# Side-chain swaps in a minibinder against a bacterial DUF3303 protein

The site on this bacterial DUF3303 domain-containing protein poses a mixed chemical problem. A helical stretch runs into a loop of glycine, methionine, proline and alanine, with charged residues on the flanks. A binder must cover the nonpolar side chains while compensating any backbone groups and charges that it shields from water.

Target sequence: MLFTFSWTHTPAARDVTIKQFMATGGMPPAGIDMLSRYHNVDGTGGFAICQSTDAAALASWALDWNGLIDIKIVPIMDDETISGVLGPRFA

The starting design is a helical minibinder of 90 residues: SEALVQRLLREYLRFVRRHKGEGRRGRELGRAKGLELLLRFEDPNDAYAFSQRAGMALFDAGLPDFARELVKAYKEYYRRWRERRRRAAQ

Computed backbone of the complex, before any changes:
């Protein structure tokens, strides 16, 4: 299942957040495949496209960070998947 | 296990301290050693805990270049783990 893992920085935690990102690479735990990651040009946040079937791993990743930054995890679909949902409705 | 994570963490940090004055060669040795130790973990959650704790410890010790090399080693470890999981699922 595909997810967005997105974050928004807070000014109060900016320096600690940067340190943790530089020290760890912001890598997800095992059970999450980070396919791509993008950072907003203005430094306000970013998002990653991830694949996982492990809700506990996703929660653990969020808990590593959500004391510092605001995290949103949203399940998403690619075109192939949404076509499978829509196709029977238009047959 | 936590005991294995702590033992390999001590081994890794001792290794890095021994090589920190060797410039690029030291950093390359740190990356290779990091991958070697990561591959000893049976549980990928322990490998992750090791990499996170080691990276923070290196950064706190004023060795951010070695922390960066460990991130590269973990990326390679993770790539191999993902490939093994994909093949096991076929």
């Amino acid at each position: 299942m595909l997810f967005t893992f997105s974050w928004t920085h807070t000014p109060a935690a900016r320096d600690v957040t940067i340190k943790q990102f530089m020290a760890t690479g912001g890598m997800p735990p095992a059970g999450i495949d980070m396919l791509s990651r993008y950072h907003n040009v203005d430094g306000t946040g970013g998002f990653a496209i991830c694949q996982s079937t492990d809700a506990a791993a996703l929660a653990s990743w969020a808990l590593d960070w959500n004391g510092l930054i605001d995290i949103k995890i949203v399940p998403i679909m690619d075109d192939e998947t949404i076509s499978g949902v829509l196709g029977p409705r238009f047959a | 296990s936590e005991a294995l994570v702590q033992r390999l963490l001590r081994e890794y940090l001792r290794f890095v301290r021994r090589h920190k004055g060797e410039g690029r060669r030291g950093r390359e040795l740190g990356r290779a050693k990091g991958l070697e130790l990561l591959l000893r973990f049976e549980d990928p959650n322990d490998a992750y805990a090791f990499s996170q704790r080691a990276g923070m410890a290196l950064f706190d010790a004023g060795l951010p270049d070695f922390a960066r090399e460990l991130v590269k080693a973990y990326k390679e470890y993770y790539r191999r783990w993902r490939e093994r999981r994909r093949r096991a699922a076929q």

Its third and fourth helices face the target. All structures and binding outcomes described here come from computation, not from measurement. Each mutant is built on the running best and compared with it.

## 1. Q52K

Q52K increases predicted affinity, and the mutant becomes the running best. Gln52, on binder helix 3, rests against target Thr24. Lysine keeps that contact and reaches target Asp64 to form a salt bridge, a plausible source of the gain. Neighboring contacts also shift: binder Tyr74 gains a hydrogen bond to the backbone of target Pro28, while binder Tyr48 loses one to that of target Met27.

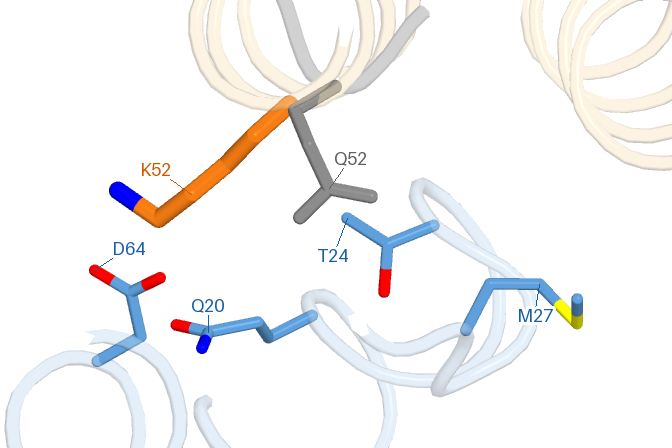
Q52K is shown with the old side chain in gray, the new one in orange, and target Gln20, Thr24, Met27 and Asp64 in blue. The close-ups each come from a single predicted structure, whose polar contacts are dashed; the text counts only contacts that most of the models share.

## 2. V71E/Y74R

The V71E/Y74R mutant ranks far lower and is dropped. On binder helix 4, Val71 covers target Thr24 and Gly25, while Tyr74 lies against target Met27 and hydrogen-bonds to the backbone of Pro28 and Ala30. The mutant cannot be placed reliably on the target. Charged side chains probably suit this uncharged patch poorly, but the effects of the two swaps cannot be separated.

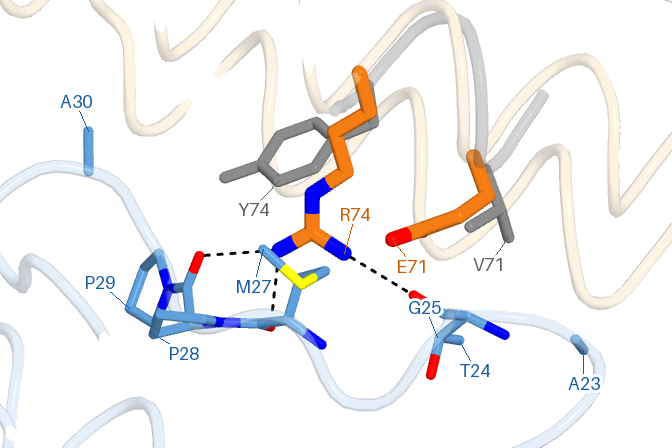
V71E/Y74R is shown with target Ala23, Thr24, Gly25 and Met27 through Ala30.

## 3. K52G/R82M

With K52G/R82M, the design is expected to be a weaker binder, so neither swap is kept. Glycine gives up the salt bridge to target Asp64 and only grazes Thr24. On binder helix 4, methionine still touches target Asp33 but cannot pair with its charge as Arg82 does, and binder Arg85 also loses its bridge to Asp33. Poorer charge pairing at both acidic residues is the likely cost.

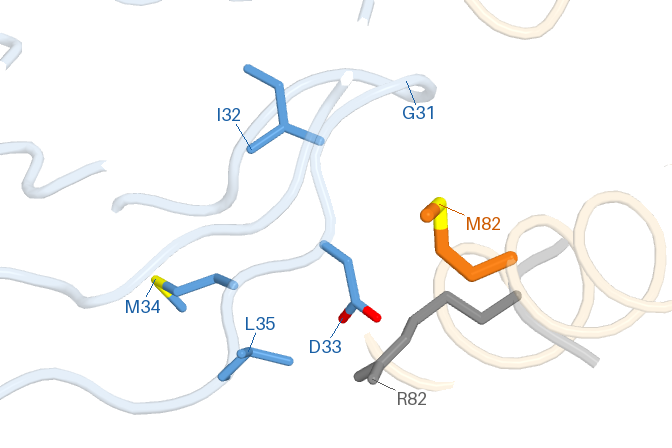
R82M is shown with target Gly31 through Leu35.

## 4. K75L

Predicted affinity decreases sharply with K75L, and the running best stands. Lys75, on binder helix 4, lies against target Met27, whereas the leucine mutant yields no dependable binding geometry. Leucine would ordinarily suit a methionine neighbor, so this contact does not explain the loss.

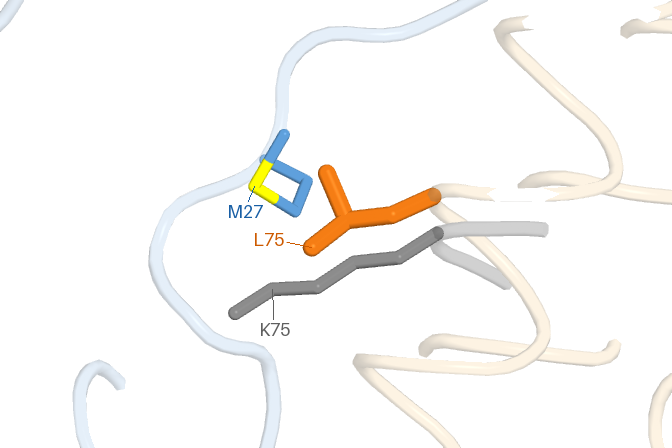
K75L is shown beside target Met27.

## 5. Y74F

Y74F is expected to make a much weaker binder and is discarded. Phenylalanine preserves the ring's contact with target Met27 but lacks the hydroxyl that hydrogen-bonds to the backbone of target Pro28 and Ala30. Binder Tyr78 also slips away from target Met27 and Pro28. Although binder Tyr48 regains its backbone hydrogen bond, this does not compensate, which suggests that the Tyr74 hydroxyl is an important anchor on the loop.

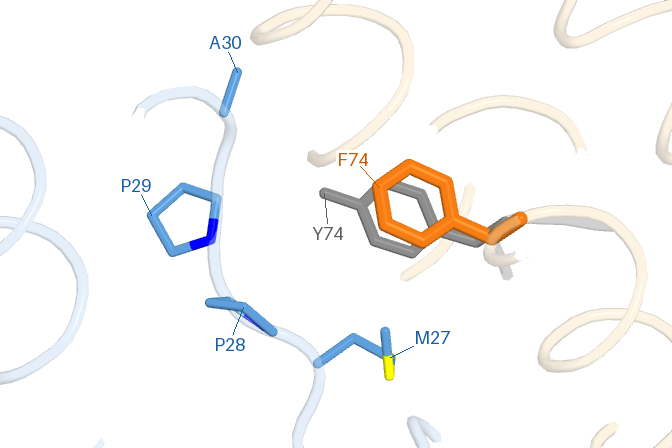
Y74F is shown with target Met27, Pro28, Pro29 and Ala30.

## 6. M56F/Y78A

M56F/Y78A ranks higher, and both swaps are carried forward. On binder helix 3, Met56 touches target Lys19 and Gln20, and phenylalanine extends this coverage to Ala23 and Thr24. On helix 4, alanine retains only Tyr78's contact with target Ala30, giving up Met27, Pro28 and the backbone hydrogen bonds to Ile32 and Met34. Binder Arg82 now bonds to the backbone of target Ala30 and Ile32, perhaps using the vacated space. The gain could come from the broader ring, from this rearrangement or from both.

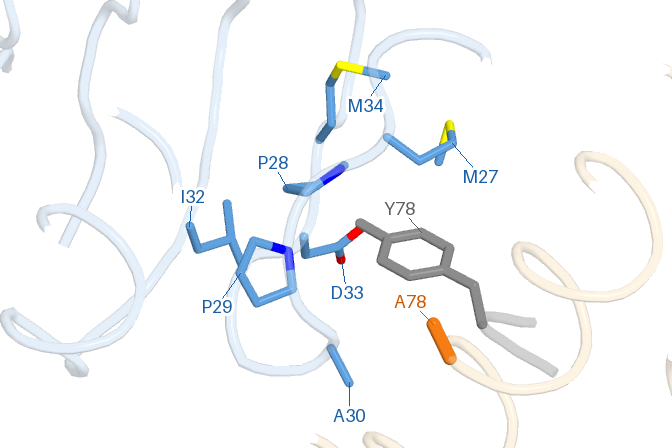
Y78A is shown with target Met27 through Ala30 and Ile32 through Met34.

## 7. Y48L

Y48L decreases predicted affinity and is not kept. Tyr48, on binder helix 3, lies across target Pro28 and Pro29 and hydrogen-bonds to Asp64 and the Met27 backbone. Leucine retains only the Pro29 contact. Aromatic rings sit well against proline, so the loss probably reflects poorer packing as well as the missing hydrogen bonds.

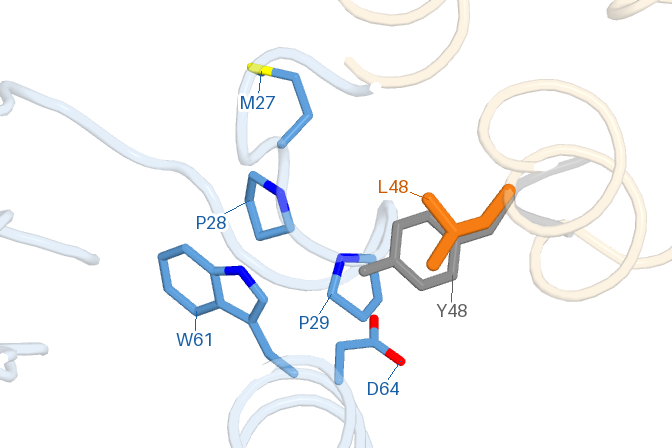
Y48L is shown with target Met27, Pro28, Pro29, Trp61 and Asp64.

## 8. L38M/S51F

The L38M/S51F mutant is expected to be a stronger binder and takes over as the running best. Binder position 38, in helix 2, makes no lasting target contact with either side chain. Ser51 in helix 3 makes none either, but phenylalanine reaches target Thr24 and Met27. Added nonpolar packing is the likelier explanation, although an indirect contribution from L38M cannot be excluded.

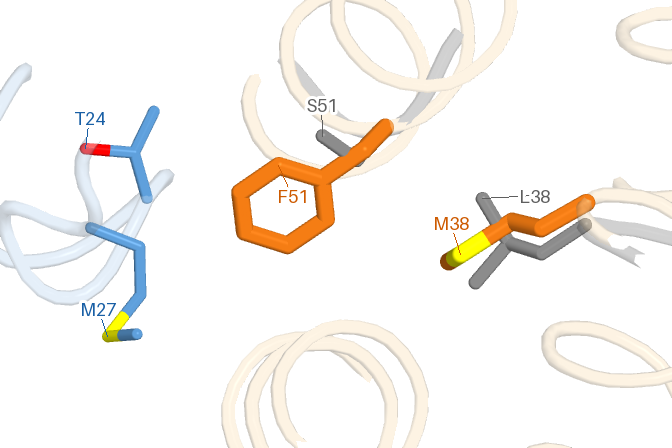
L38M/S51F is shown with target Thr24 and Met27.

## 9. V5I/E83A

V5I/E83A leaves predicted affinity about the same, and the running best is retained. Binder position 5 in helix 1 and position 83 in helix 4 do not consistently touch the target before or after the swaps, which fits the neutral result.

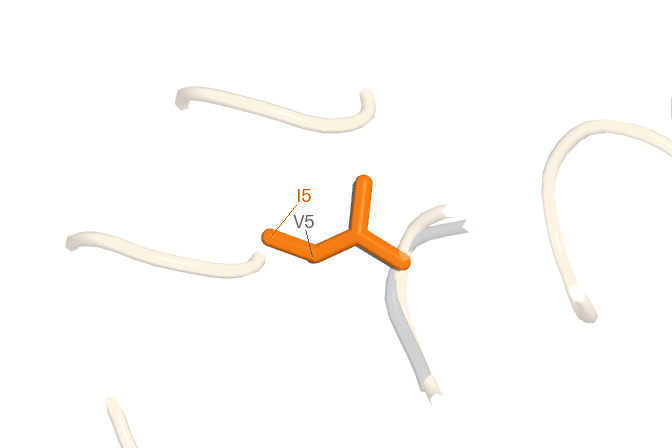
V5I is shown with no target residue close enough to draw.

## 10. K52W/F56L

A large decrease in predicted affinity follows K52W/F56L, and the mutant is set aside. In the running best, Lys52 pairs with target Asp64 and Phe56 covers target Lys19, Gln20 and Ala23. No trustworthy arrangement of the mutant complex emerges. The lost charge, the bulk of tryptophan and the smaller surface of leucine could each contribute.

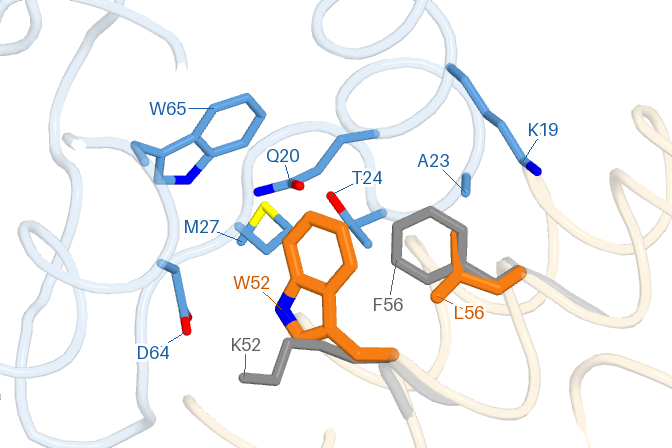
K52W/F56L is laid onto the earlier design's pose, with target residues including Lys19, Gln20, Ala23, Thr24 and Asp64.

## 11. H19R/L39E

H19R/L39E ranks about level with the running best and is not adopted. Both swaps introduce charge, in binder helices 1 and 2 respectively, but neither the old nor the new residues engage the target steadily. Charge without a partner across the interface appears to offer little here.

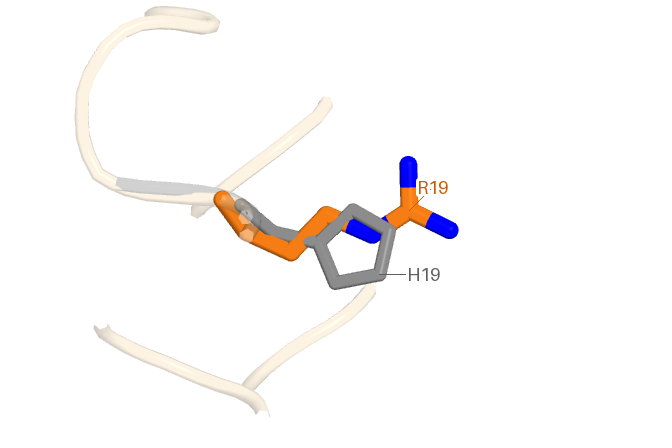
H19R is shown with no target residue within drawing range.

## 12. Y48H/R82I

Y48H/R82I is expected to give a far weaker binder, so the running best remains. Histidine keeps binder Tyr48's contacts with the target prolines and its hydrogen bond to the Met27 backbone, but loses the Met27 packing and the bond to Asp64. Isoleucine keeps none of binder Arg82's interactions, forfeiting the salt bridge to target Asp33 and the backbone hydrogen bonds to Ala30 and Ile32. Binder Ala78 also leaves target Ala30. This end of the interface seems to loosen, though either swap may account for much of the decline.

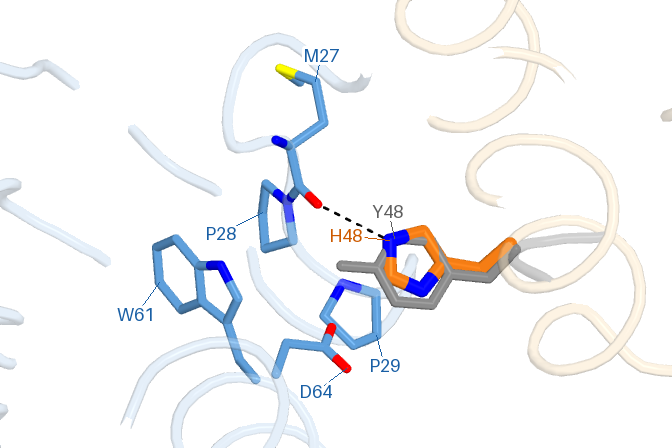
Y48H is shown with target Met27, Pro28, Pro29, Trp61 and Asp64.

## 13. K20R/N45D

Predicted affinity is essentially unchanged by K20R/N45D, and neither swap is carried forward. The first preserves a positive charge in a binder loop, and the second adds a negative charge to helix 3. Neither position has a persistent target contact in either design.

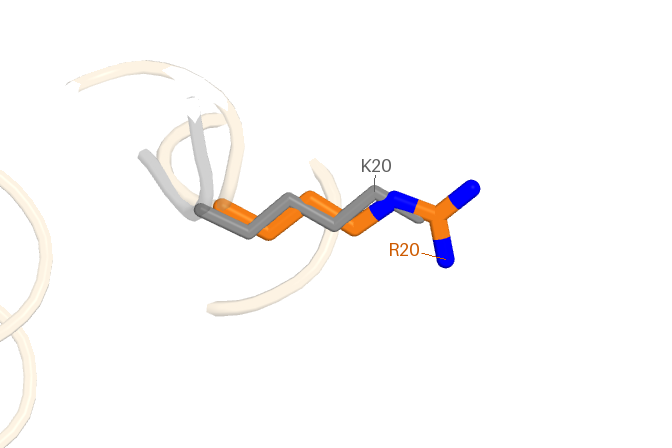
K20R is shown with no target residue near enough to appear.

## 14. K52I/F59L

K52I/F59L ranks much lower and is rejected. Isoleucine cannot reproduce binder Lys52's salt bridge with target Asp64. Further along helix 3, leucine replaces the Phe59 ring that covers target Lys19, Met22 and Ala23. The mutant's position on the target is uncertain, so a combined loss of charge pairing and packing is only an inference.

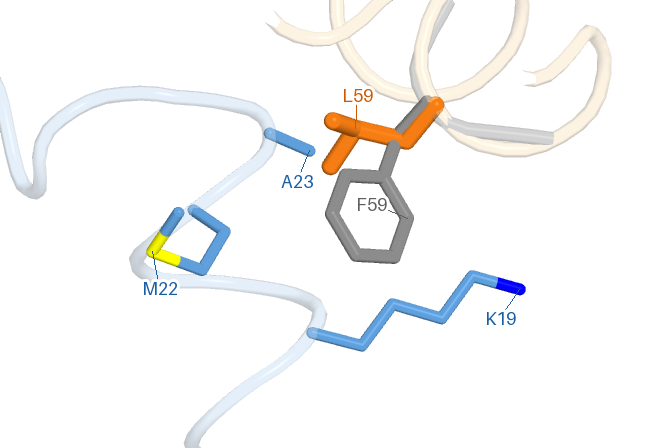
F59L is laid onto the earlier design's pose beside target Lys19, Met22 and Ala23.

## 15. V71H/K75V

The V71H/K75V mutant is expected to bind about as well as the running best, which stays in place. Binder Val71 touches target Thr24, Gly25 and Met27. Histidine trades the Met27 contact for Ala23 and adds hydrogen bonds to the backbone of Ala23 and Gly25. Valine at binder position 75 still meets target Met27, while binder Tyr48 loses its bond to target Asp64. Gains and losses may cancel. Lysine is evidently replaceable at position 75 in this combination, so lost charge alone is a doubtful explanation for the K75L result.

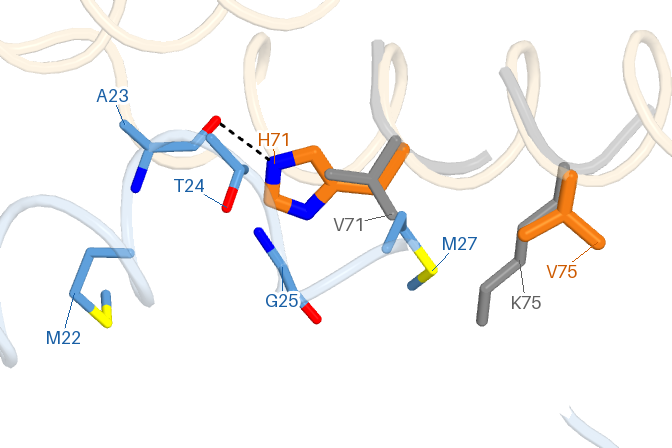
V71H/K75V is shown with target Met22 through Gly25 and Met27.

## 16. F51W/D60Y

F51W/D60Y greatly decreases predicted affinity and goes no further. Binder Phe51 sits against target Thr24 and Met27, and binder Asp60, also in helix 3, forms a salt bridge with target Lys19. The mutant has no well-defined placement on the target. Tryptophan may overfill the space, and tyrosine removes the charge that complements Lys19, but neither effect is isolated.

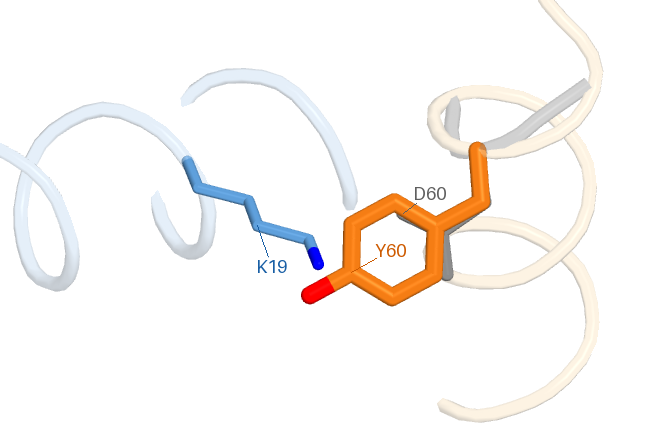
D60Y is laid onto the earlier design's pose beside target Lys19.

## 17. Y48F/F59Q

With Y48F/F59Q, the design ranks far lower, and both swaps are dropped. Phenylalanine lacks the hydroxyl with which binder Tyr48 can bond to target Asp64 and the Met27 backbone. Glutamine puts a polar amide where binder Phe59 covers target Lys19, Met22 and Ala23. Either change could be costly, and the modelled complex is too uncertain to show the new contacts.

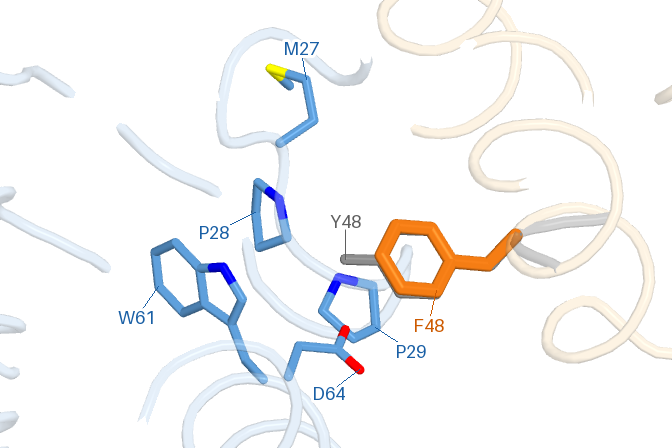
Y48F is laid onto the earlier design's pose with target Met27, Pro28, Pro29, Trp61 and Asp64.

## 18. F56I/K75L

Predicted affinity decreases steeply with F56I/K75L, leaving the running best unchanged. Binder Phe56 lies against target Lys19, Gln20 and Ala23, whereas isoleucine only brushes Lys19 and Ala23. Leucine at binder position 75 keeps the contact with target Met27. Thinner packing at position 56 may matter, but K75L already ranks far lower alone in an earlier design, so the loss cannot be assigned to F56I.

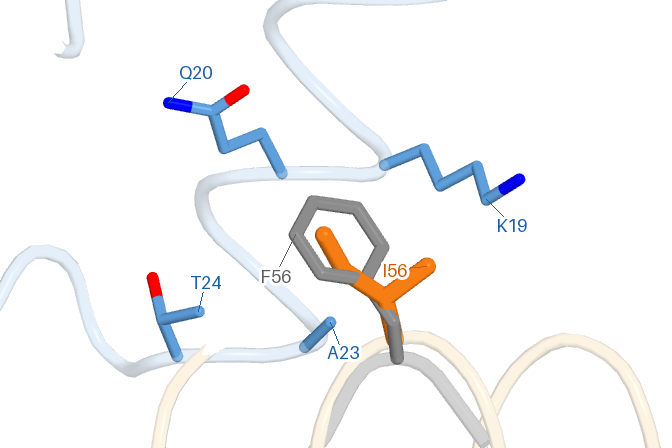
F56I is shown with target Lys19, Gln20, Ala23 and Thr24.

## The best design and what the target favors

The overall best is mutant 8, which carries L38M/S51F/Q52K/M56F/Y78A. It ranks far higher than the starting design, and its interface is predicted with confidence.

Final sequence: SEALVQRLLREYLRFVRRHKGEGRRGRELGRAKGLELMLRFEDPNDAYAFFKRAGFALFDAGLPDFARELVKAYKEYARRWRERRRRAAQ

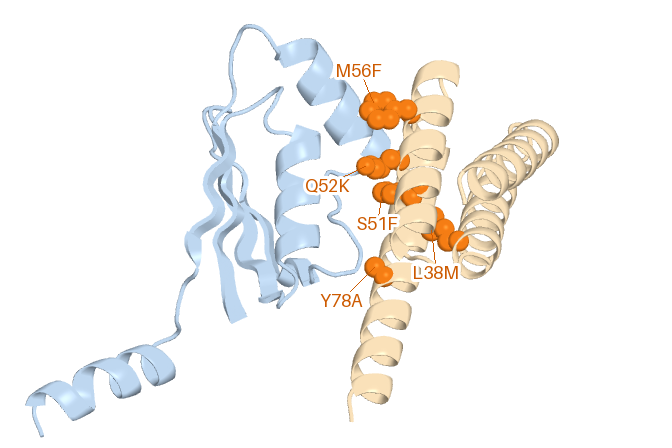
The whole final complex is shown with the target in pale blue, the binder in pale orange and the side chains that differ from the start as orange spheres.

Along binder helix 3, the predictions favor broad aromatic side chains. Phenylalanines at positions 51, 56 and 59 cover the target helix from Lys19 to Thr24 and the adjoining Met27, although each is tested only alongside another swap. Against the target loop, they favor rings that can also form hydrogen bonds. Single swaps support tyrosine at binder positions 48 and 74, with the clearest evidence for the Tyr74 hydroxyl.

Around this core, the predictions favor complementary charges: binder Lys52 opposite target Asp64, binder Asp60 opposite target Lys19, and binder Arg82 opposite target Asp33. Only Lys52 is supported by a single swap. Alanine suffices at binder position 78 in the company of Phe56, and may let Arg82 reach the target backbone. Binder Val71 and Lys75 complete the cover over target Met27, with histidine and valine together an equally ranked alternative.

The changes to avoid are leucine at binder position 75, removal of the Tyr74 hydroxyl, and replacement of Tyr48 with leucine. Paired swaps that remove salt bridges, shrink the aromatic side chains of helix 3 or put charges at both positions 71 and 74 also rank lower. Mutants that change only residues without target contacts offer no predicted gain.